# Designing a nanobody against YcgR

The target is the flagellar brake protein YcgR from Sporomusa, possibly a single domain of it.

Target sequence: MTKSMPVMLPRGEVFFGRVVANFAAFEFTSSLLARQIQPLPVWVIAVPYNIKKIQQRAFVRVDAALPVQITELVEGEEIADTKVSAVTKDISGGGLQIATSHLWPIGTELMVNVDFPGAGPVLLRSKVMRIQQPQPDRTIFWIGIKFLEINEKDRGNIIKFIFKKQLEQRRKGLE

Starting nanobody, numbered sequentially along the chain: QVQLQESGGGLVQAGGSLRLSCAASGNISSDDLMGWYRQAPGKEREFVAAIFGDGSPYYADSVKGRFTISRDNAKNTVYLQMNSLKPEDTAVYYCASLSRNYWGQGTQVTVSS

All structures and binding outcomes here come from computer models, not from measurement.

## 1. F52N

Can a small polar residue replace the nanobody's Phe52, which packs against target Ala99, Thr100 and Ile140 from CDR2? The design is predicted to bind far more weakly than the starting baseline and has no reliable pose. Asparagine probably covers too little of this largely nonpolar patch.

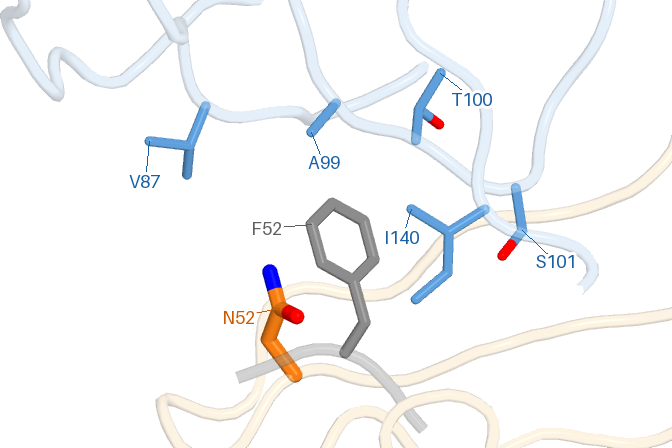
F52N near target Ala99, Thr100 and Ile140, with the old side chain gray, the new one orange and target residues blue. These views use one predicted model apiece and draw its polar contacts as dashes; a bond that most other predictions lack is treated as absent in the text.

## 2. F52L/S99D

What if Phe52 becomes leucine, while the nanobody's Ser99, a CDR3 residue grazing target Ser85, becomes aspartate? The pair is expected to reduce affinity sharply. No dependable pose emerges, and either the lost ring or the added charge could be responsible.

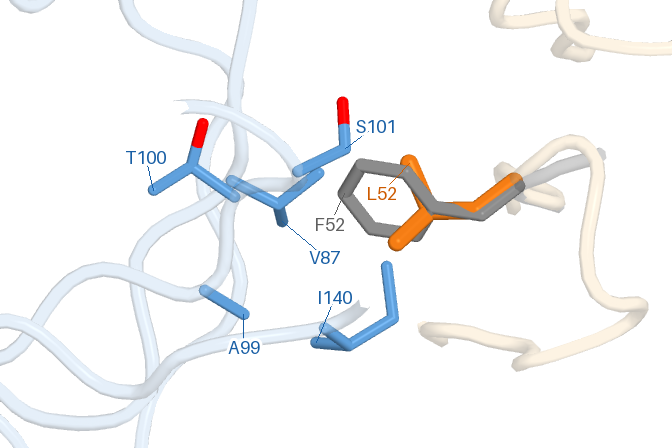
F52L overlaid on the baseline pose, near target Ala99, Thr100 and Ile140.

## 3. D54F/Y58K

In CDR2, Asp54 makes a salt bridge and a backbone hydrogen bond with target Arg138 and touches Ile140, while Tyr58 rests on target Val87 and Ala99. How do phenylalanine and lysine fare in their places? This design is expected to be a much weaker binder, and its placement is uncertain. Removing a charge pair and putting a charge on a nonpolar surface could both contribute.

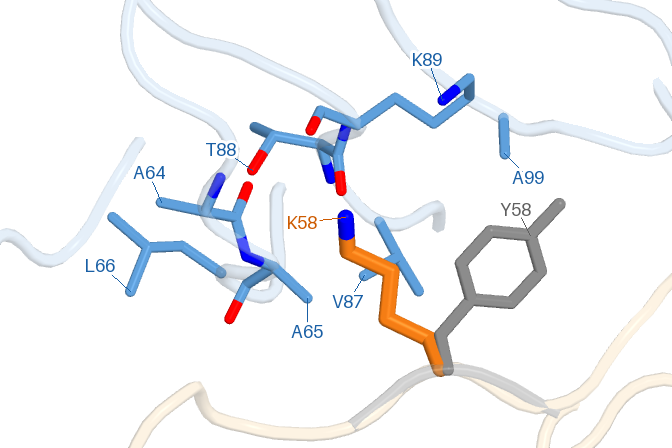
Y58K overlaid on the baseline pose, near target Val87, Lys89 and Ala99.

## 4. Y58M

Can methionine take over from the nanobody's Tyr58 against target Val87 and Ala99? Binding is predicted to be weaker, with no trustworthy pose. Methionine is hydrophobic, but its flexible chain may fit less well than a flat ring.

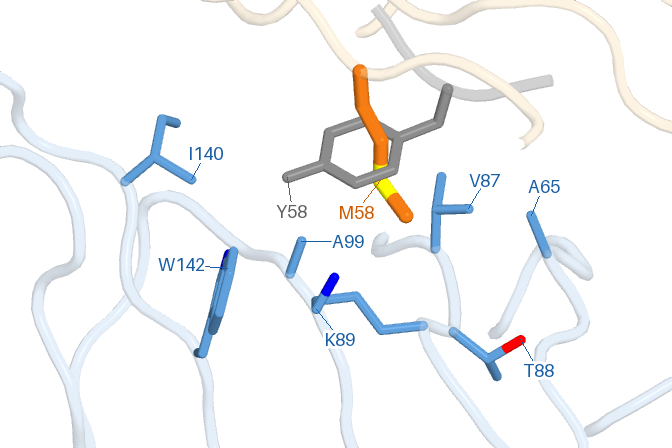
Y58M near target Val87, Lys89 and Ala99.

## 5. Y59R

What does arginine do in place of CDR2's Tyr59, which only brushes target Ala65? The edit is expected to enhance affinity, and this design becomes the baseline. Arg59 makes the same marginal contact, so the contacts do not explain the gain.

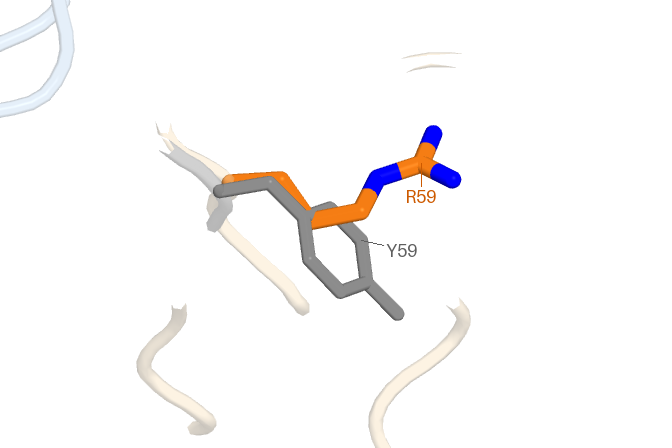
Y59R, with no target residue close enough to be drawn.

## 6. Y58F

In the new baseline, the nanobody's Tyr58 lies against target Val87 and Ala99 and hydrogen-bonds to Trp142. What happens without its hydroxyl? The design is predicted to bind more tightly, so Y58F is carried forward with Y59R. Phe58 loses the hydrogen bond but keeps both packing partners and adds target Ala65 and Lys89. The ring may settle better when it has no polar group to satisfy.

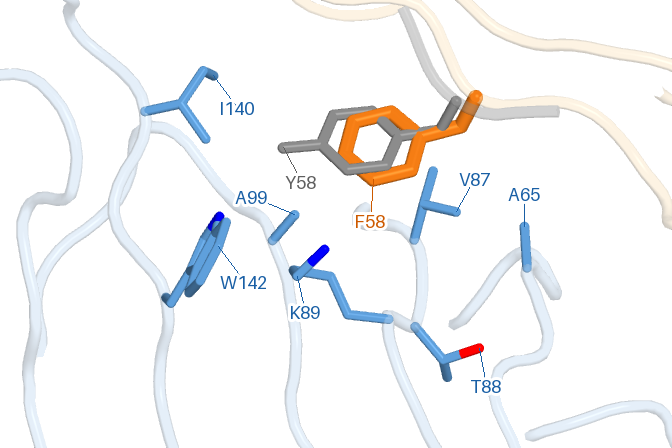
Y58F among target Ala65, Val87, Lys89, Ala99 and Trp142.

## 7. R59Y/L98I

The nanobody's Arg59 skims target Ala65, and Leu98 in CDR3 makes a backbone hydrogen bond to target Ser85. What comes of restoring Tyr59 and switching to Ile98? The design is expected to be a stronger binder, and the baseline becomes the starting sequence with Y58F/L98I.

Tyr59 remains peripheral. Ile98 keeps the hydrogen bond and also packs against target Pro67, while framework Glu44 gains a hydrogen bond to the backbone of target Gly118. The added packing is a plausible cause, though this design cannot separate the two edits.

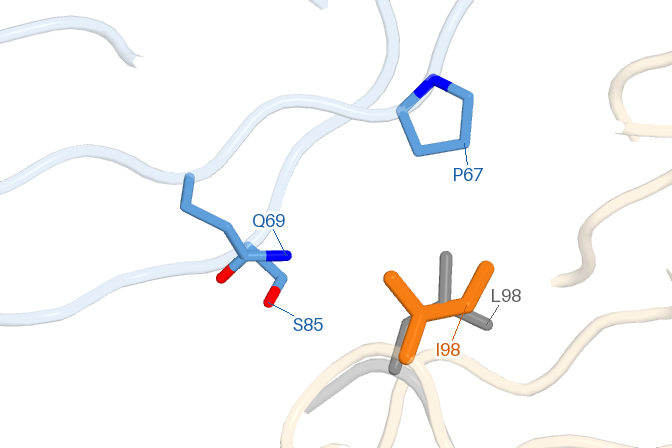
L98I near target Pro67, Gln69 and Ser85.

## 8. L33Y

Leu33 in CDR1 lies along the target strand formed by Ser85, Ala86 and Val87. How does tyrosine fare there? Predicted binding is far weaker, and the model cannot place the nanobody with confidence. The larger, rigid ring may not fit the space leucine fills.

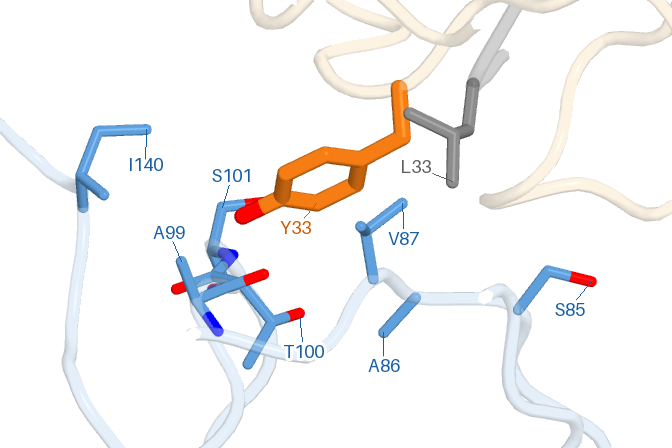
L33Y beside target Ser85, Ala86 and Val87.

## 9. D54W

The nanobody's Asp54 now hydrogen-bonds to target Thr139, including its backbone, makes a backbone hydrogen bond with Arg138 and touches Ile140. Can tryptophan serve here? A large loss of affinity is expected, and the pose is unresolved. A bulky ring probably cannot reproduce the compact carboxylate's hydrogen bonds to this loop.

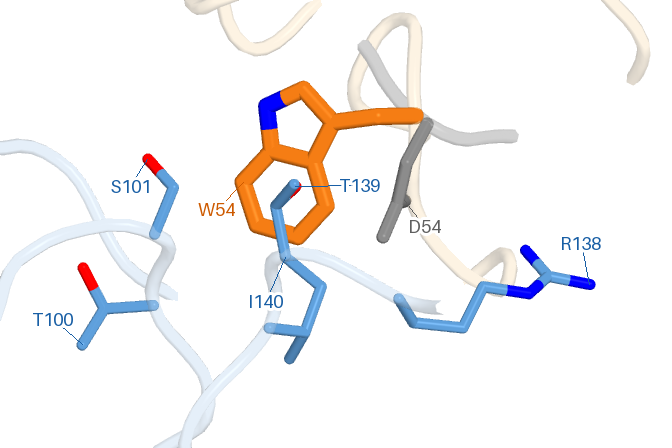
D54W overlaid on the baseline pose, near target Arg138, Thr139 and Ile140.

## 10. L33T/D54G

What if two nanobody residues shrink together, Leu33 on the target's Ser85–Val87 strand and Asp54 on its Arg138–Ile140 loop? The result is expected to be a far weaker binder, with no convincing pose. Threonine offers less nonpolar surface and glycine has no side chain for hydrogen bonding, so either edit could matter.

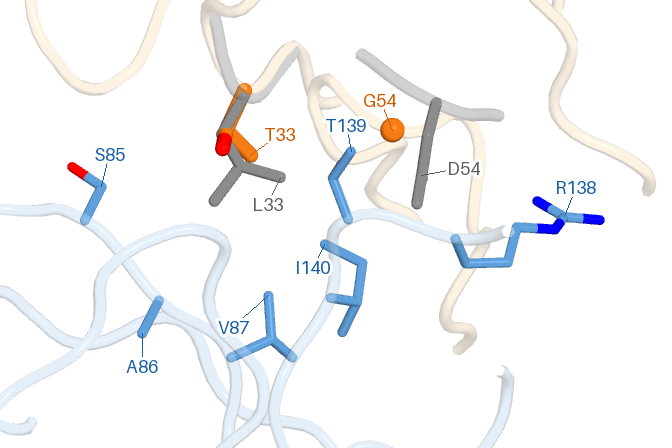
L33T/D54G overlaid on the baseline pose, near target Ser85–Val87 and Arg138–Ile140.

## 11. A50G

Ala50 in CDR2 makes only glancing contact with target Val87. What does removing its methyl group do? The design is predicted to bind much more weakly and lacks a reliable pose. So light a contact hardly explains this, though glycine might loosen the strand leading to the nanobody's Phe52.

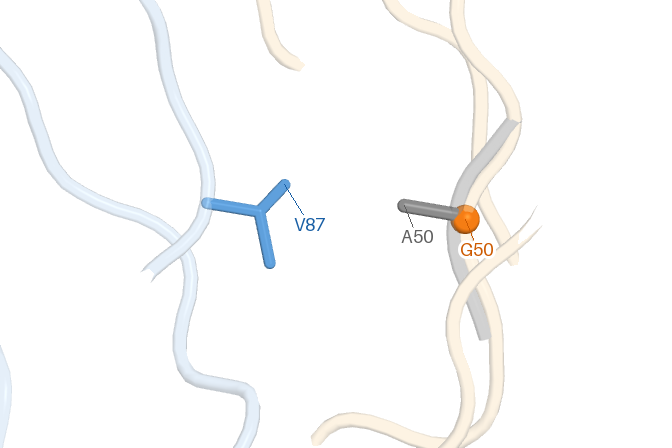
A50G overlaid on the baseline pose, near target Val87.

## 12. S99R

How does arginine compare with the nanobody's Ser99, which just reaches target Ser85? The edit is expected to reduce affinity greatly. Arg99 makes the same slight contact, and framework Tyr37 picks up packing against target Pro67. Neither observation accounts for the drop.

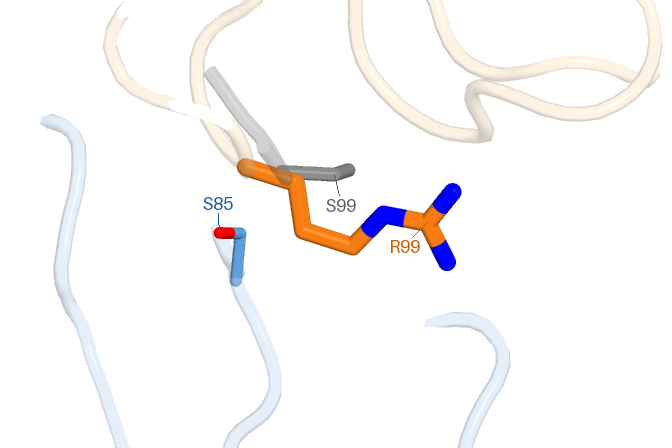
S99R near target Ser85.

## 13. L33R

Can arginine replace the nanobody's Leu33 against target Ser85, Ala86 and Val87? The model predicts much weaker binding and finds no firm pose. This stretch has no acidic side chain to pair with arginine, whose length may also be hard to accommodate.

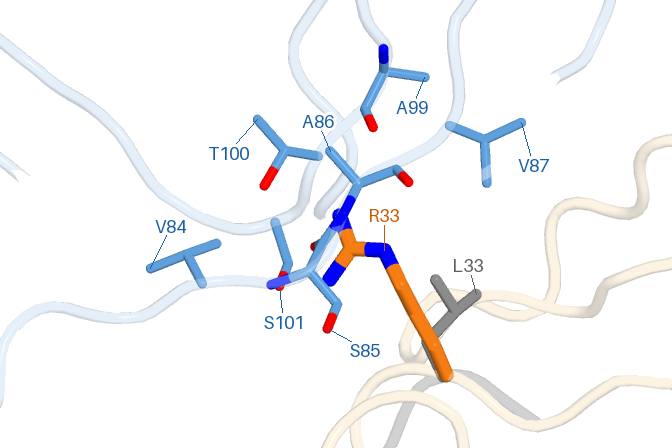
L33R overlaid on the baseline pose, beside target Ser85, Ala86 and Val87.

## 14. F52L/S99D

The nanobody's Phe52 now contacts target Val87 as well as Ala99, Thr100 and Ile140, and its Ser99 still grazes target Ser85. How do the edits of design 2 behave on this baseline? Again they are expected to make a much weaker binder, with an uncertain pose. Leucine may cover the patch less fully, but design 12 shows that nanobody position 99 is also sensitive, so the cause stays open.

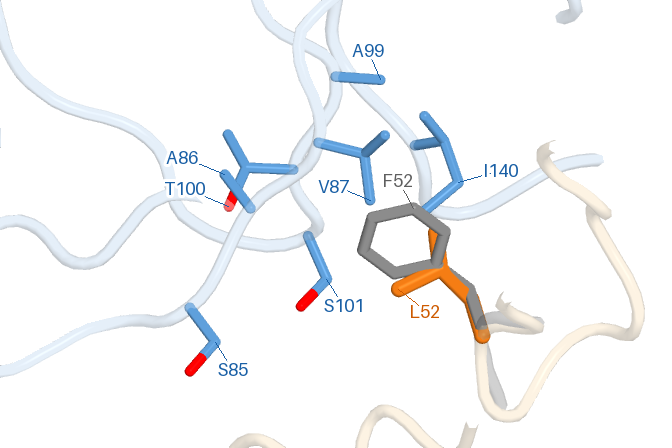
F52L overlaid on the baseline pose, near target Val87, Ala99, Thr100 and Ile140.

## 15. I98V

The nanobody's Ile98 packs against target Pro67 and makes a backbone hydrogen bond to Ser85. What changes with valine, one carbon shorter? The design is predicted to bind far more weakly. Val98 keeps the hydrogen bond but loses Pro67, which framework Tyr37 now touches. Since leucine also missed Pro67, isoleucine's combination of length and branching probably matters.

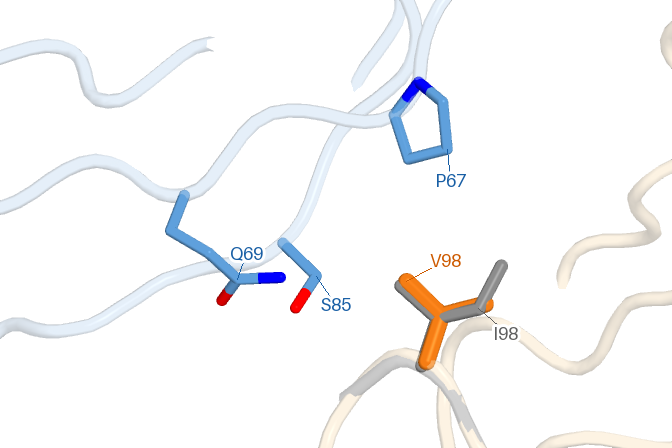
I98V near target Pro67, Gln69 and Ser85.

## 16. L33T

What does threonine alone do in place of the nanobody's Leu33 on the target's Ser85–Val87 strand? Expected affinity falls steeply, and no credible pose is found. This edit therefore suffices for a large loss without D54G. Together with the tyrosine and arginine results, it suggests a site suited to a medium-sized aliphatic side chain.

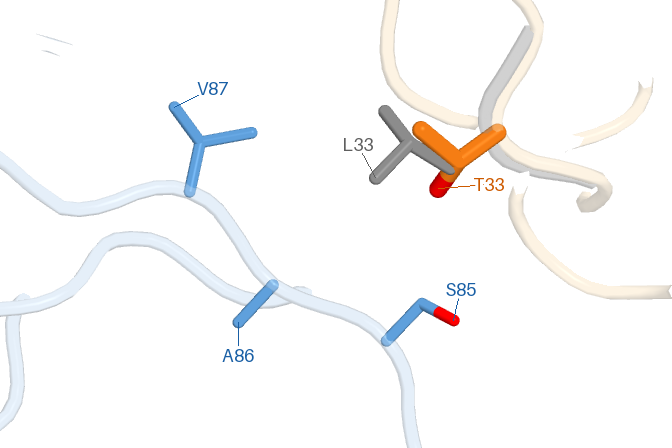
L33T overlaid on the baseline pose, beside target Ser85, Ala86 and Val87.

## 17. S99A

Can the nanobody's Ser99, at the edge of contact with target Ser85, do without its hydroxyl? The design is expected to be a considerably weaker binder, by a large margin. Ala99 of the nanobody still brushes Ser85, but Ile98 loses target Pro67 while Tyr37 gains it. Because both a smaller and a larger replacement fare badly, serine may help shape CDR3, though its direct contact does not show this.

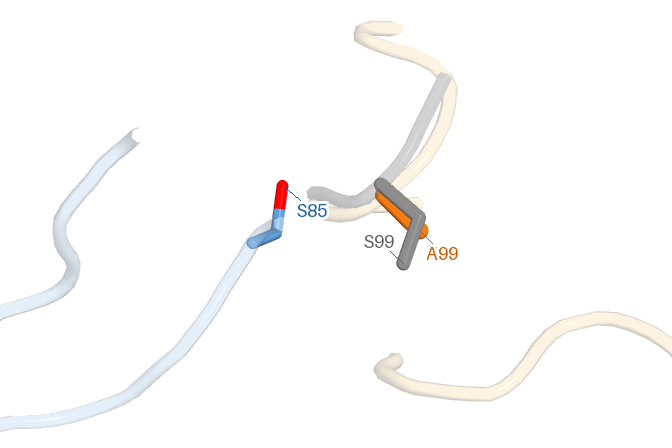
S99A near target Ser85.

## The best design

Design 7, which differs from the start by Y58F/L98I, is the best overall. It is predicted to bind far more tightly than the starting nanobody, with a confidently modelled interface.

Final sequence: QVQLQESGGGLVQAGGSLRLSCAASGNISSDDLMGWYRQAPGKEREFVAAIFGDGSPFYADSVKGRFTISRDNAKNTVYLQMNSLKPEDTAVYYCASISRNYWGQGTQVTVSS

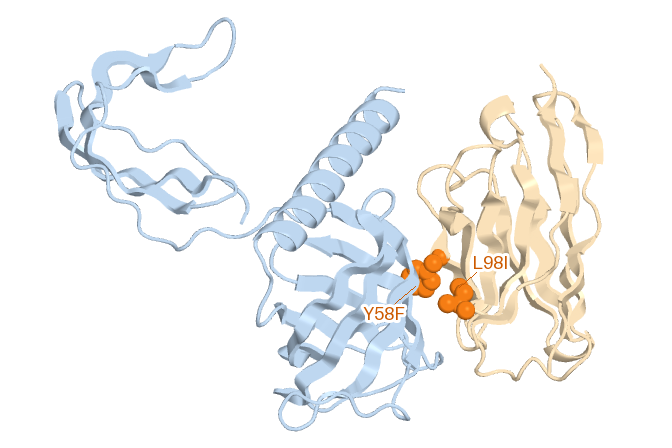
The final complex, with the target pale blue, the nanobody pale orange and the side chains that differ from the start as orange spheres.

## What this target wants from a binder

The predictions favor closely fitted nonpolar side chains on the target's strands. These are leucine at nanobody position 33 against Ser85–Val87, phenylalanine at 52 against Val87, Ala99, Thr100 and Ile140, and phenylalanine at 58 against Val87, Lys89 and Ala99. At position 98 they favor isoleucine, which reaches target Pro67 while hydrogen-bonding through the backbone to Ser85.

Polar contacts flank this core, with nanobody Asp54 favored against the target's Arg138–Ile140 loop. The framework also takes part, though no edit tests it. Its Phe47 packs on target Ala65 and Pro67, and its Glu44 hydrogen-bonds to Gly118. Its Asp61 forms a salt bridge with target Lys165 and hydrogen bonds with Gln169 and Lys172, despite the like charge of nearby Glu168.

The predictions argue against bulky, charged or small polar residues at nanobody position 33, giving up the ring at 52 or 58, a large aromatic at 54, and shortening 98. They also favor keeping the nanobody's Ala50 and Ser99, which matter more than their light contacts suggest.